Designing a nanobody against a Paramecium OTU domain protein

This site on an OTU domain-containing protein from Paramecium poses a problem of mixed chemistry. Its helices place acids and amides beside hydrophobic side chains, so a binder has to cover the greasy patches without leaving the polar groups deprived of both water and partners.

Target sequence: MIDVKGDGNCLFRCVALALQGTQNTHHDFRLMCANIIQENQTLFKDKIHQGMLKQYDPQKDVFQQYVQQVQNGQIMGGLIELQALSLGLNVEFNVEGIGNKLLDIGLSHNPKKQIELCRIKNDKYKDGHYMFKKIHKIKKKK

Starting nanobody: QVQLQESGGGLVQAGGSLRLSCAASGSLIMGLSVGWYRQAPGKQREFVAISRVLRIDYAGSVKGRFTISRDNAKNTVYLQMNSLEPEDTAVYYCNVRIGRSSYWGQGTQVTVSA

Predicted complex (target, then binder):
Amino acid sequence: MIDVKGDGNCLFRCVALALQGTQNTHHDFRLMCANIIQENQTLFKDKIHQGMLKQYDPQKDVFQQYVQQVQNGQIMGGLIELQALSLGLNVEFNVEGIGNKLLDIGLSHNPKKQIELCRIKNDKYKDGHYMFKKIHKIKKKK
Amino acid sequence: QVQLQESGGGLVQAGGSLRLSCAASGSLIMGLSVGWYRQAPGKQREFVAISRVLRIDYAGSVKGRFTISRDNAKNTVYLQMNSLEPEDTAVYYCNVRIGRSSYWGQGTQVTVSA
Repeated sequence: MIDVKGDGNCLFRCVALALQGTQNTHHDFRLMCANIIQENQTLFKDKIHQGMLKQYDPQKDVFQQYVQQVQNGQIMGGLIELQALSLGLNVEFNVEGIGNKLLDIGLSHNPKKQIELCRIKNDKYKDGHYMFKKIHKIKKKK
Repeated sequence: QVQLQESGGGLVQAGGSLRLSCAASGSLIMGLSVGWYRQAPGKQREFVAISRVLRIDYAGSVKGRFTISRDNAKNTVYLQMNSLEPEDTAVYYCNVRIGRSSYWGQGTQVTVSA
């Protein structure tokens, strides 16, 4: 298990590490994630609520505020972001540590790879922290 | 911040083919919407083709003749233009949309002679 910098970008750093071998491209995956959410409103709009915003302006659209806050780094990333990345990267995520259970997260219909993560939540990481476990190919059986 | 560089334009006879390239730097284009637009002299810039995450869309005037594709390893998007017509003469621009921001290349001239 490989830890990543705990700077609010940990989910995207894990994805960058898994796919690119470095944390340095994490910003690109954050931008990809925001674009996917923006362009696929029918998949995400009903999952997004004002309580998920770091700063809420009642005069502006909740969905658009969410996308902007993902893009600008105010939102650290969670289930919605994993679903968006699954769609755009054609991968499935397995996340250990949420409720002491392994969760399969994906919107891709035919994922080619599986990325395994561990999520912890404690006094140091009150909003959660992701760590990278491994990546491997998915073999399909008929 | 992404930078885009188009290439592959030129002069071609009607019925011919060209392949345009858009090389991106400063950001990965994988998972982003990347498109081609064109502008003929005295006209507004118009949509040609866009590659999205889940689908590809074409302008009606180029459908069946043009094909957009990607090479993620080269961080590059392509526009294969077949059965070219004089009406396709324009400067072709690559566009990437990141959030609410749009990034454009400098353009590449395509000229189709009768």

All the structures and binding outcomes here come from computation, and none has been measured. Numbering is sequential along each chain and follows no antibody scheme. Every swap is made in the binder, within its recognition loops CDR1, CDR2 and CDR3, and each mutant is compared with the parent sequence, the best design up to that point.

Q: What happens with serine in place of Leu28 and glycine in place of Arg52? In CDR1, Leu28 rests against target Asp28 and makes a backbone hydrogen bond to it. In CDR2, Arg52 grazes target Glu39.

A: Predicted binding is weaker, and the parent stays. The model finds no reliable pose, so contacts cannot explain the loss.

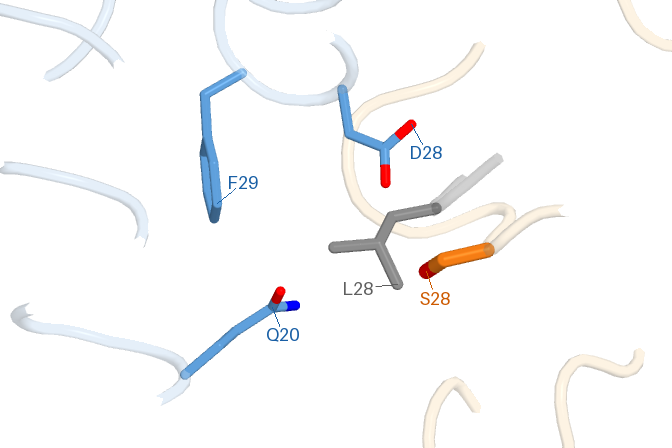
Serine in place of Leu28, with the old side chain gray, the new one orange, and target Gln20, Asp28 and Phe29 blue. Only one of the repeated predictions is pictured each time, with dashes for its possible hydrogen bonds; the text follows the consensus of the predictions, so the two can differ.

Q: What if glycine in place of Arg52 comes with threonine in place of Val53, the CDR2 residue lying against target Ile36?

A: This is expected to hurt and is dropped. No dependable complex emerges. Threonine may be too polar for the isoleucine, though the missing arginine could equally be responsible.

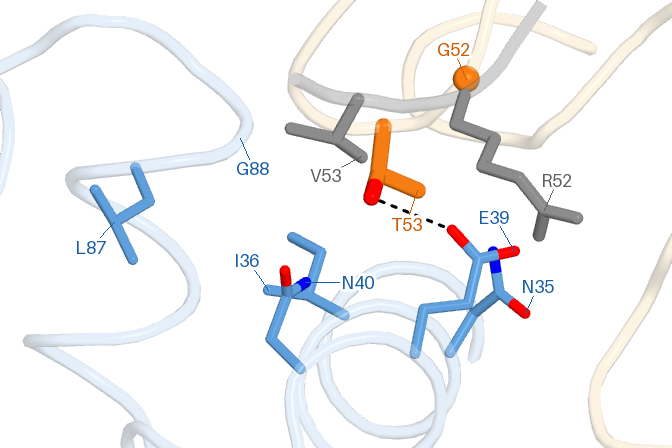
Threonine in place of Val53 and glycine in place of Arg52, near target Ile36 and Glu39.

Q: In CDR1, Leu32 leans on target Asn35. How does tryptophan in place of Leu32 fare?

A: By the model, this mutant is less likely to bind, so leucine stays. Its placement is uncertain, and the large ring may simply lack room.

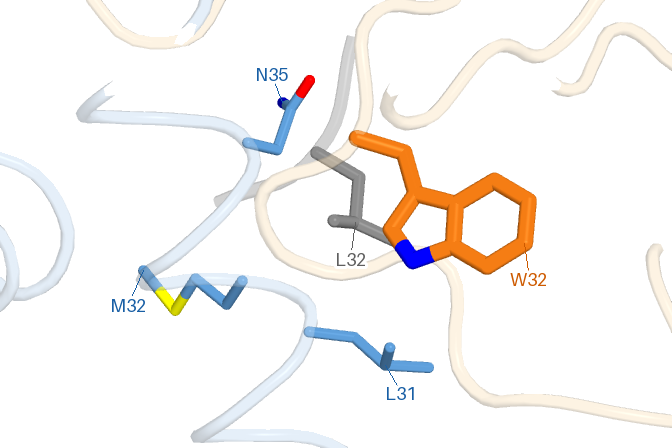
Tryptophan in place of Leu32, near target Leu31, Met32 and Asn35.

Q: What about lysine in place of Leu28, against target Asp28?

A: The swap is expected to help, and the mutant becomes the parent sequence. Lysine still lies against the aspartate, although binder Ser27 loses its hydrogen bond to that residue and binder Met30 leaves target Met32. A positive charge probably suits the acidic neighbor better than a hydrocarbon does.

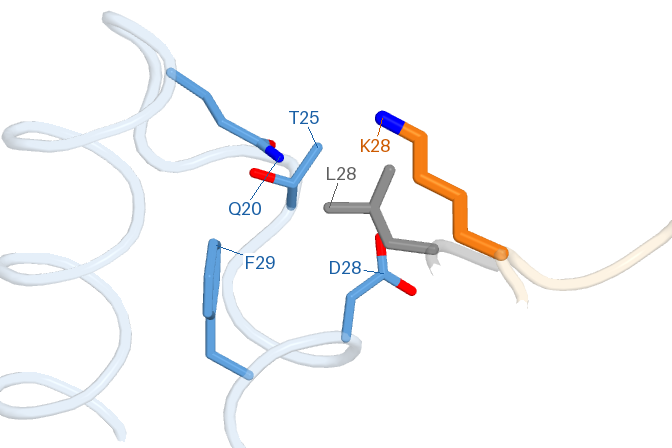
Lysine in place of Leu28, near target Thr25, Asp28 and Phe29.

Q: In CDR3, Ser101 has no lasting contact with the target. Does aspartate in place of Ser101 matter?

A: Predicted binding is stronger, and the swap is kept. Aspartate hydrogen-bonds to target Gln71, which binder Ile98 now touches too. Binder Arg97 and Gly99 gain backbone hydrogen bonds to target Asn35, while binder Arg52 loses a salt bridge with target Glu39. Giving the glutamine's amide an acceptor may settle the whole loop.

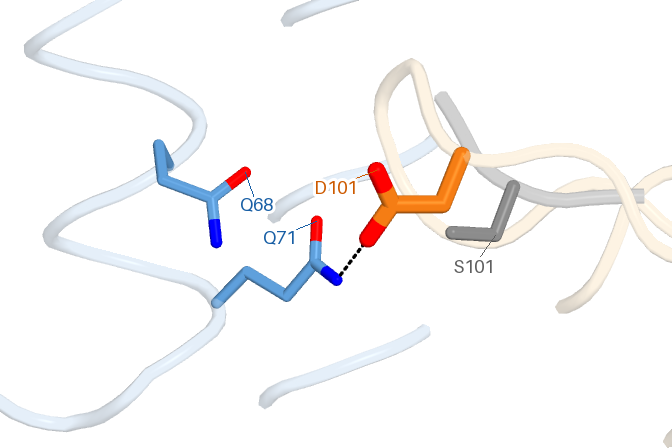
Aspartate in place of Ser101, near target Gln68 and Gln71.

Q: Binder Lys28 now forms a salt bridge with target Asp28, and binder Arg52 rests on target Glu39. What follows from asparagine in place of Lys28 and tyrosine in place of Arg52?

A: Predicted binding is far weaker, and neither swap is kept. No trustworthy pose is found. Removing positive charge beside both acids is a plausible cause, but the two effects cannot be separated.

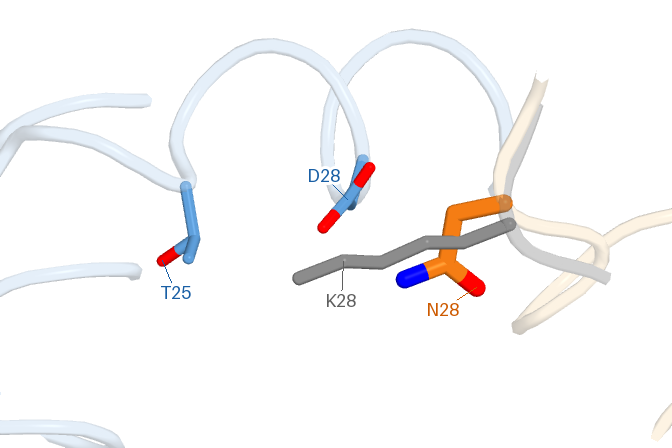
Asparagine in place of Lys28, laid onto the parent's pose near target Thr25 and Asp28.

Q: In CDR1, Gly31 makes a backbone hydrogen bond to target Asn35. What does tyrosine in place of Gly31 do?

A: It is expected to hurt, so glycine remains. Tyrosine hydrogen-bonds to target Gln20 and covers target Asp28, Phe29 and Met32, but binder Met30 comes off target Phe29 and binder Leu32 off target Leu31. The new contacts may not repay the disturbance to this parent's loop.

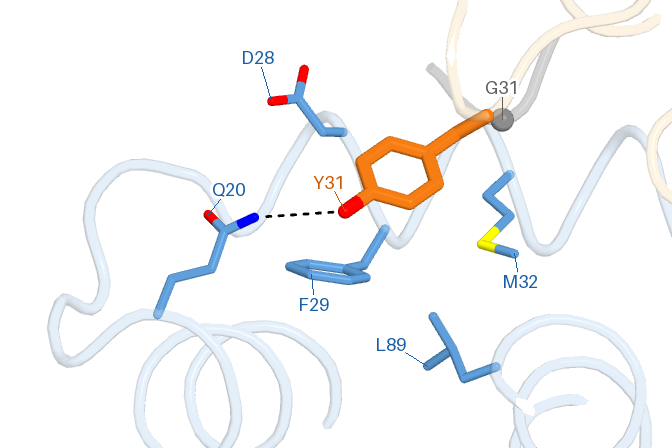
Tyrosine in place of Gly31, near target Gln20, Asp28, Phe29 and Met32.

Q: What about proline in place of Gly31 together with valine in place of Arg100? The glycine bonds to target Asn35, and the CDR3 arginine touches and hydrogen-bonds to target Gln64.

A: The model makes this mutant far more likely to bind, and both swaps carry forward. Proline meets target Asp28, Leu31 and Met32. Valine nestles among target Gln64, Val67 and Gln68, with a backbone hydrogen bond to target Gln71. Binder Leu54 reaches target Ile36, while binder Met30 and Ile98 lose their packing against target Phe29 and Gln71, respectively. Compact nonpolar side chains may fit these helix surfaces well, though neither swap can be credited alone.

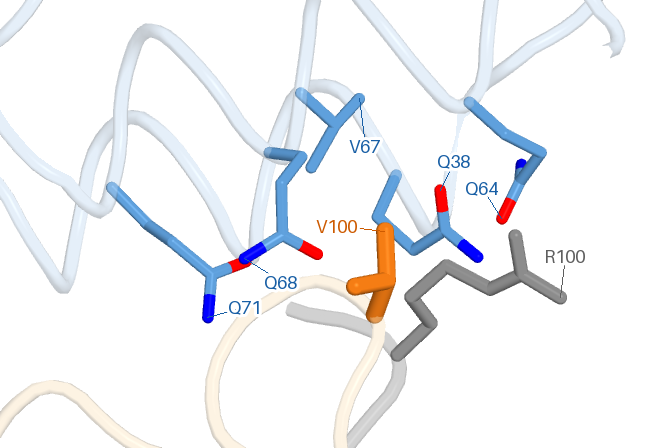
Valine in place of Arg100, near target Gln64, Val67, Gln68 and Gln71.

Q: Binder Pro31 sits on target Asp28, Leu31 and Met32, while Asp57 in CDR2 has no steady partner on the target. How do glycine in place of Pro31 and glutamate in place of Asp57 compare?

A: Together they are expected to help, and they enter the parent sequence. Glycine only brushes target Leu31, Met32 and Asn35, and glutamate makes no stable contact. Binder Leu54 leaves target Ile36, but binder Arg55 gains a hydrogen bond to the backbone of target Glu39. The benefit may be indirect. Since proline proves dispensable, valine looks the likelier source of the preceding gain.

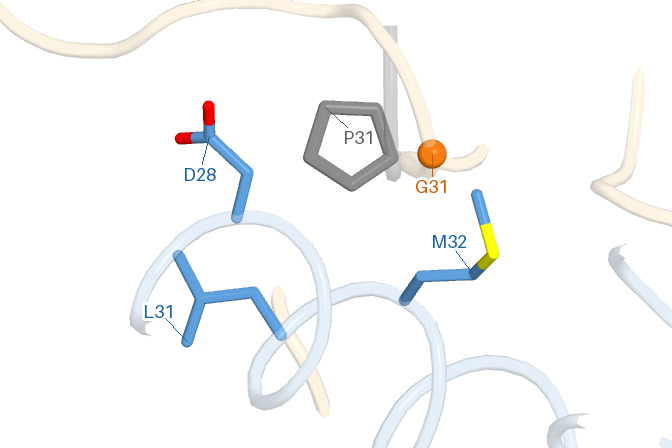
Glycine in place of Pro31, near target Asp28, Leu31 and Met32.

Q: Binder Leu32 now only skims target Leu31 and Asn35, and Leu54 in CDR2 presses on target Leu87. What comes of glutamine in place of Leu32 and histidine in place of Leu54?

A: Predicted binding falls sharply, and both leucines stay. Glutamine contacts target Asn35, and histidine touches target Leu87 and hydrogen-bonds to its backbone. Binder Gly31 and Val53 also gain contacts. However, binder Arg55 loses its hydrogen bonds to target Glu39 and Asn40, and binder Arg97 its bond to target Asn35. The polar replacements may shift the loops at those bonds' expense.

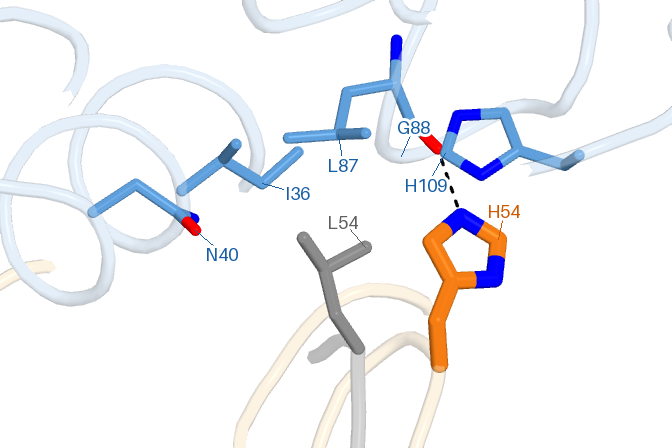
Histidine in place of Leu54, near target Ile36, Leu87 and Gly88.

Q: Given its light contact with target Leu31 and Asn35, what happens with histidine in place of Leu32 alone?

A: The swap is expected to hurt greatly and is discarded. Histidine lies against target Leu31 and binder Gly31 bonds to target Asn35, but the same bonds from binder Arg55 and Arg97 disappear. Considering the tryptophan and glutamine mutants too, leucine's shape and nonpolar character probably help position the loops.

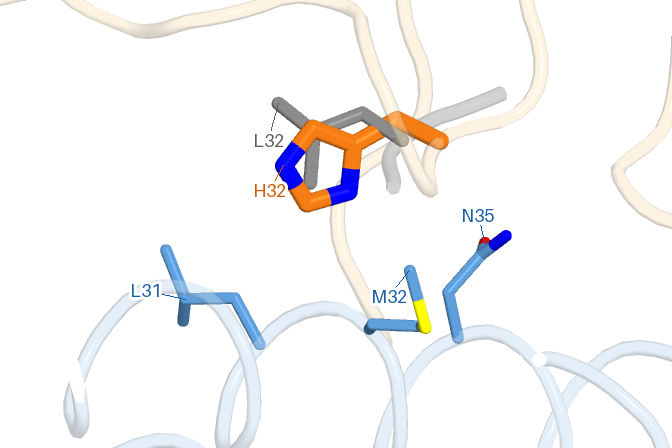
Histidine in place of Leu32, near target Leu31, Met32 and Asn35.

Q: Binder Val100 fits against target Gln64, Val67 and Gln68, with a backbone bond to target Gln71. What about asparagine in place of Val100?

A: This mutant is far less likely to bind, by the model, so valine stays. Asparagine makes only glancing contact with target Gln38, Gln64 and Gln71. Binder Ile98 gains packing against target Gln71, but binder Arg52 loses the salt bridge to target Glu39 that this parent has. Despite its amides, the patch seems to favor a hydrophobic partner for its valine and the glutamines' carbon stems.

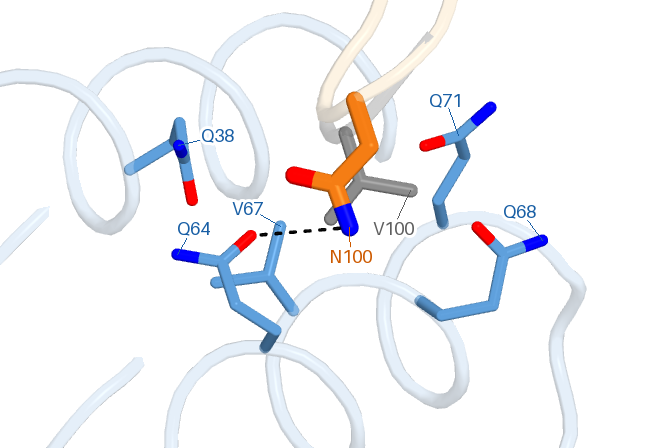
Asparagine in place of Val100, near target Gln38, Gln64, Val67 and Gln71.

Q: Ser33 in CDR1 hydrogen-bonds to target Glu39, and binder Asp101 to target Gln71. How do lysine in place of Ser33 and glutamine in place of Asp101 fare?

A: Predicted binding is much weaker, and the parent stands. The model cannot place this mutant with confidence. Either longer side chain might overshoot its partner, even where the charges attract.

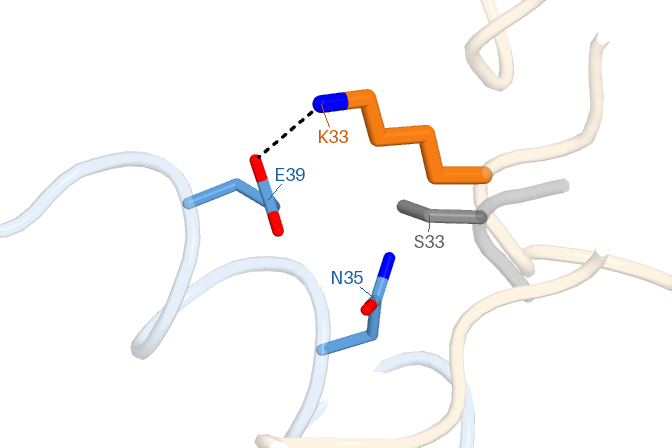
Lysine in place of Ser33, near target Asn35 and Glu39.

Q: Binder Arg52 pairs with target Glu39, and Gly99 in CDR3 has a backbone bond to target Asn35. What about glutamate in place of Arg52 and asparagine in place of Gly99?

A: The pair is expected to hurt badly and is dropped. With no convincing pose, repulsion between the glutamates and crowding at the former glycine both remain possible causes.

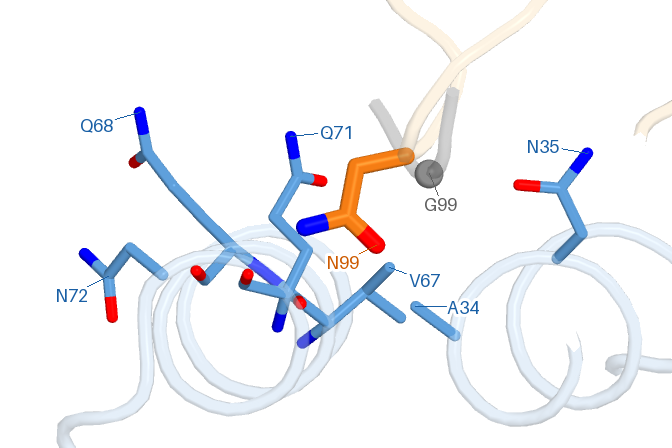
Asparagine in place of Gly99, laid onto the parent's pose near target Ala34, Asn35 and Gln71.

Q: In CDR1, Met30 now rests on target Asp28. What does glutamine in place of Met30 change?

A: Predicted binding is about the same, and methionine is retained. Glutamine holds no steady contact, which suggests that the methionine's contact contributes little.

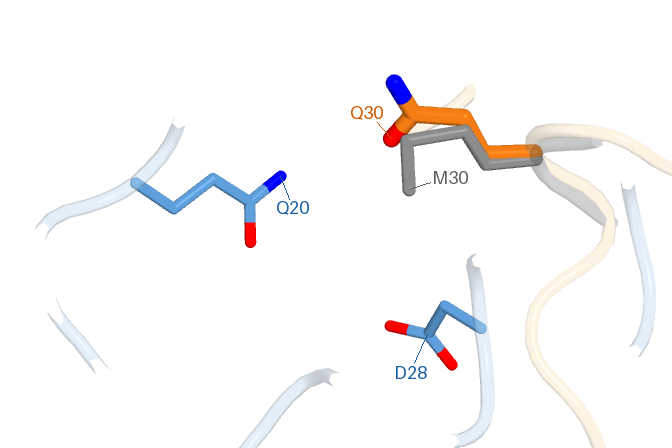
Glutamine in place of Met30, near target Gln20 and Asp28.

Q: Binder Gly31 lightly touches target Leu31, Met32 and Asn35. What happens with phenylalanine in place of Gly31?

A: The model finds it about as likely to bind, so glycine stays. The ring covers target Asp28, Phe29 and Met32, while binder Val53 reaches target Met32 and binder Leu54 reaches target Ile36. The contacts do not explain the lack of gain. Tyrosine's poorer result could reflect its hydroxyl or its different parent.

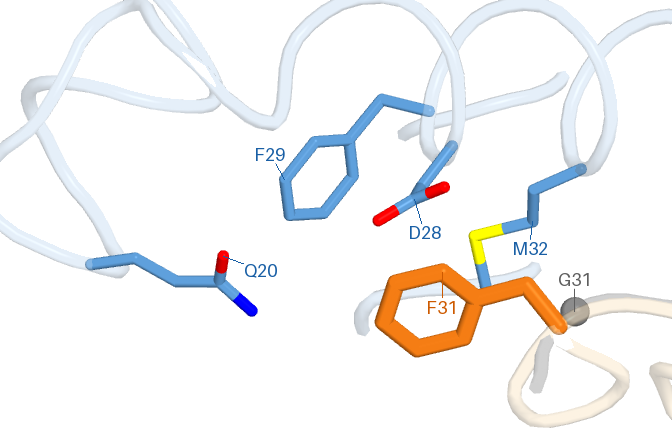
Phenylalanine in place of Gly31, near target Asp28, Phe29 and Met32.

Q: What about lysine in place of Gly31 with phenylalanine in place of Gly99? The first glycine brushes the helix around target Asn35, and the second bonds to that asparagine.

A: Predicted binding is far weaker, and both glycines remain. No reliable structure results. Because binder position 31 can accommodate a ring, crowding at position 99 is a reasonable suspect, although lysine may also contribute.

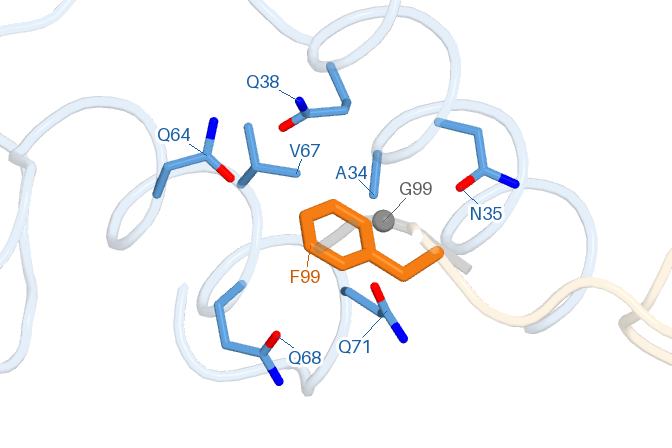
Phenylalanine in place of Gly99, near target Ala34, Asn35, Val67 and Gln71.

Q: In CDR3, Arg97 makes a backbone hydrogen bond to target Asn35. How does histidine in place of Arg97 fare?

A: It is expected neither to help nor to hurt, and arginine stays. Histidine keeps the same bond, probably because a main-chain interaction depends little on this side chain.

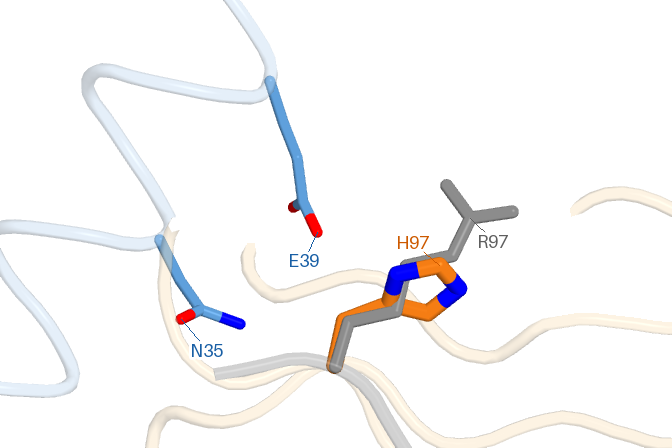
Histidine in place of Arg97, near target Asn35 and Glu39.

The best design overall carries lysine in place of Leu28, glutamate in place of Asp57, valine in place of Arg100 and aspartate in place of Ser101. Its predicted binding is far stronger than the starting nanobody's, and its interface is modelled with confidence.

Final sequence: QVQLQESGGGLVQAGGSLRLSCAASGSKIMGLSVGWYRQAPGKQREFVAISRVLRIEYAGSVKGRFTISRDNAKNTVYLQMNSLEPEDTAVYYCNVRIGVDSYWGQGTQVTVSA

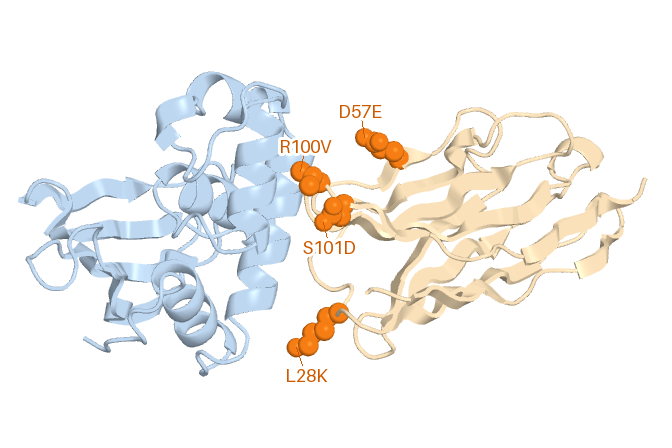
The whole final complex, with the target pale blue, the binder pale orange and the side chains that differ from the start as orange spheres.

For this target, the predictions favor a CDR3 with a compact hydrophobic residue such as valine at position 100 and a short acceptor such as aspartate at 101, facing target Gln71. Binder Ile98 covers target Leu31, and positions 97 and 99 supply backbone bonds to target Asn35. Beside target Asp28, they favor a positive side chain at binder position 28. The best design also surrounds target Glu39 with binder Ser33, Arg52 and Arg55, and sets nonpolar binder Val53 and Leu54 against target Ile36 and Leu87, though no single swap isolates those roles.

The predictions favor keeping leucine at binder position 32 and, less certainly, glycine at 99. Positions 30 and 97 tolerate the replacements tried, and glycine suffices at 31, where aromatic rings add contacts without improving predicted binding. They argue against polar or bulky residues at 32, an amide at 100, and combinations that strip positive charge from beside the target's acids.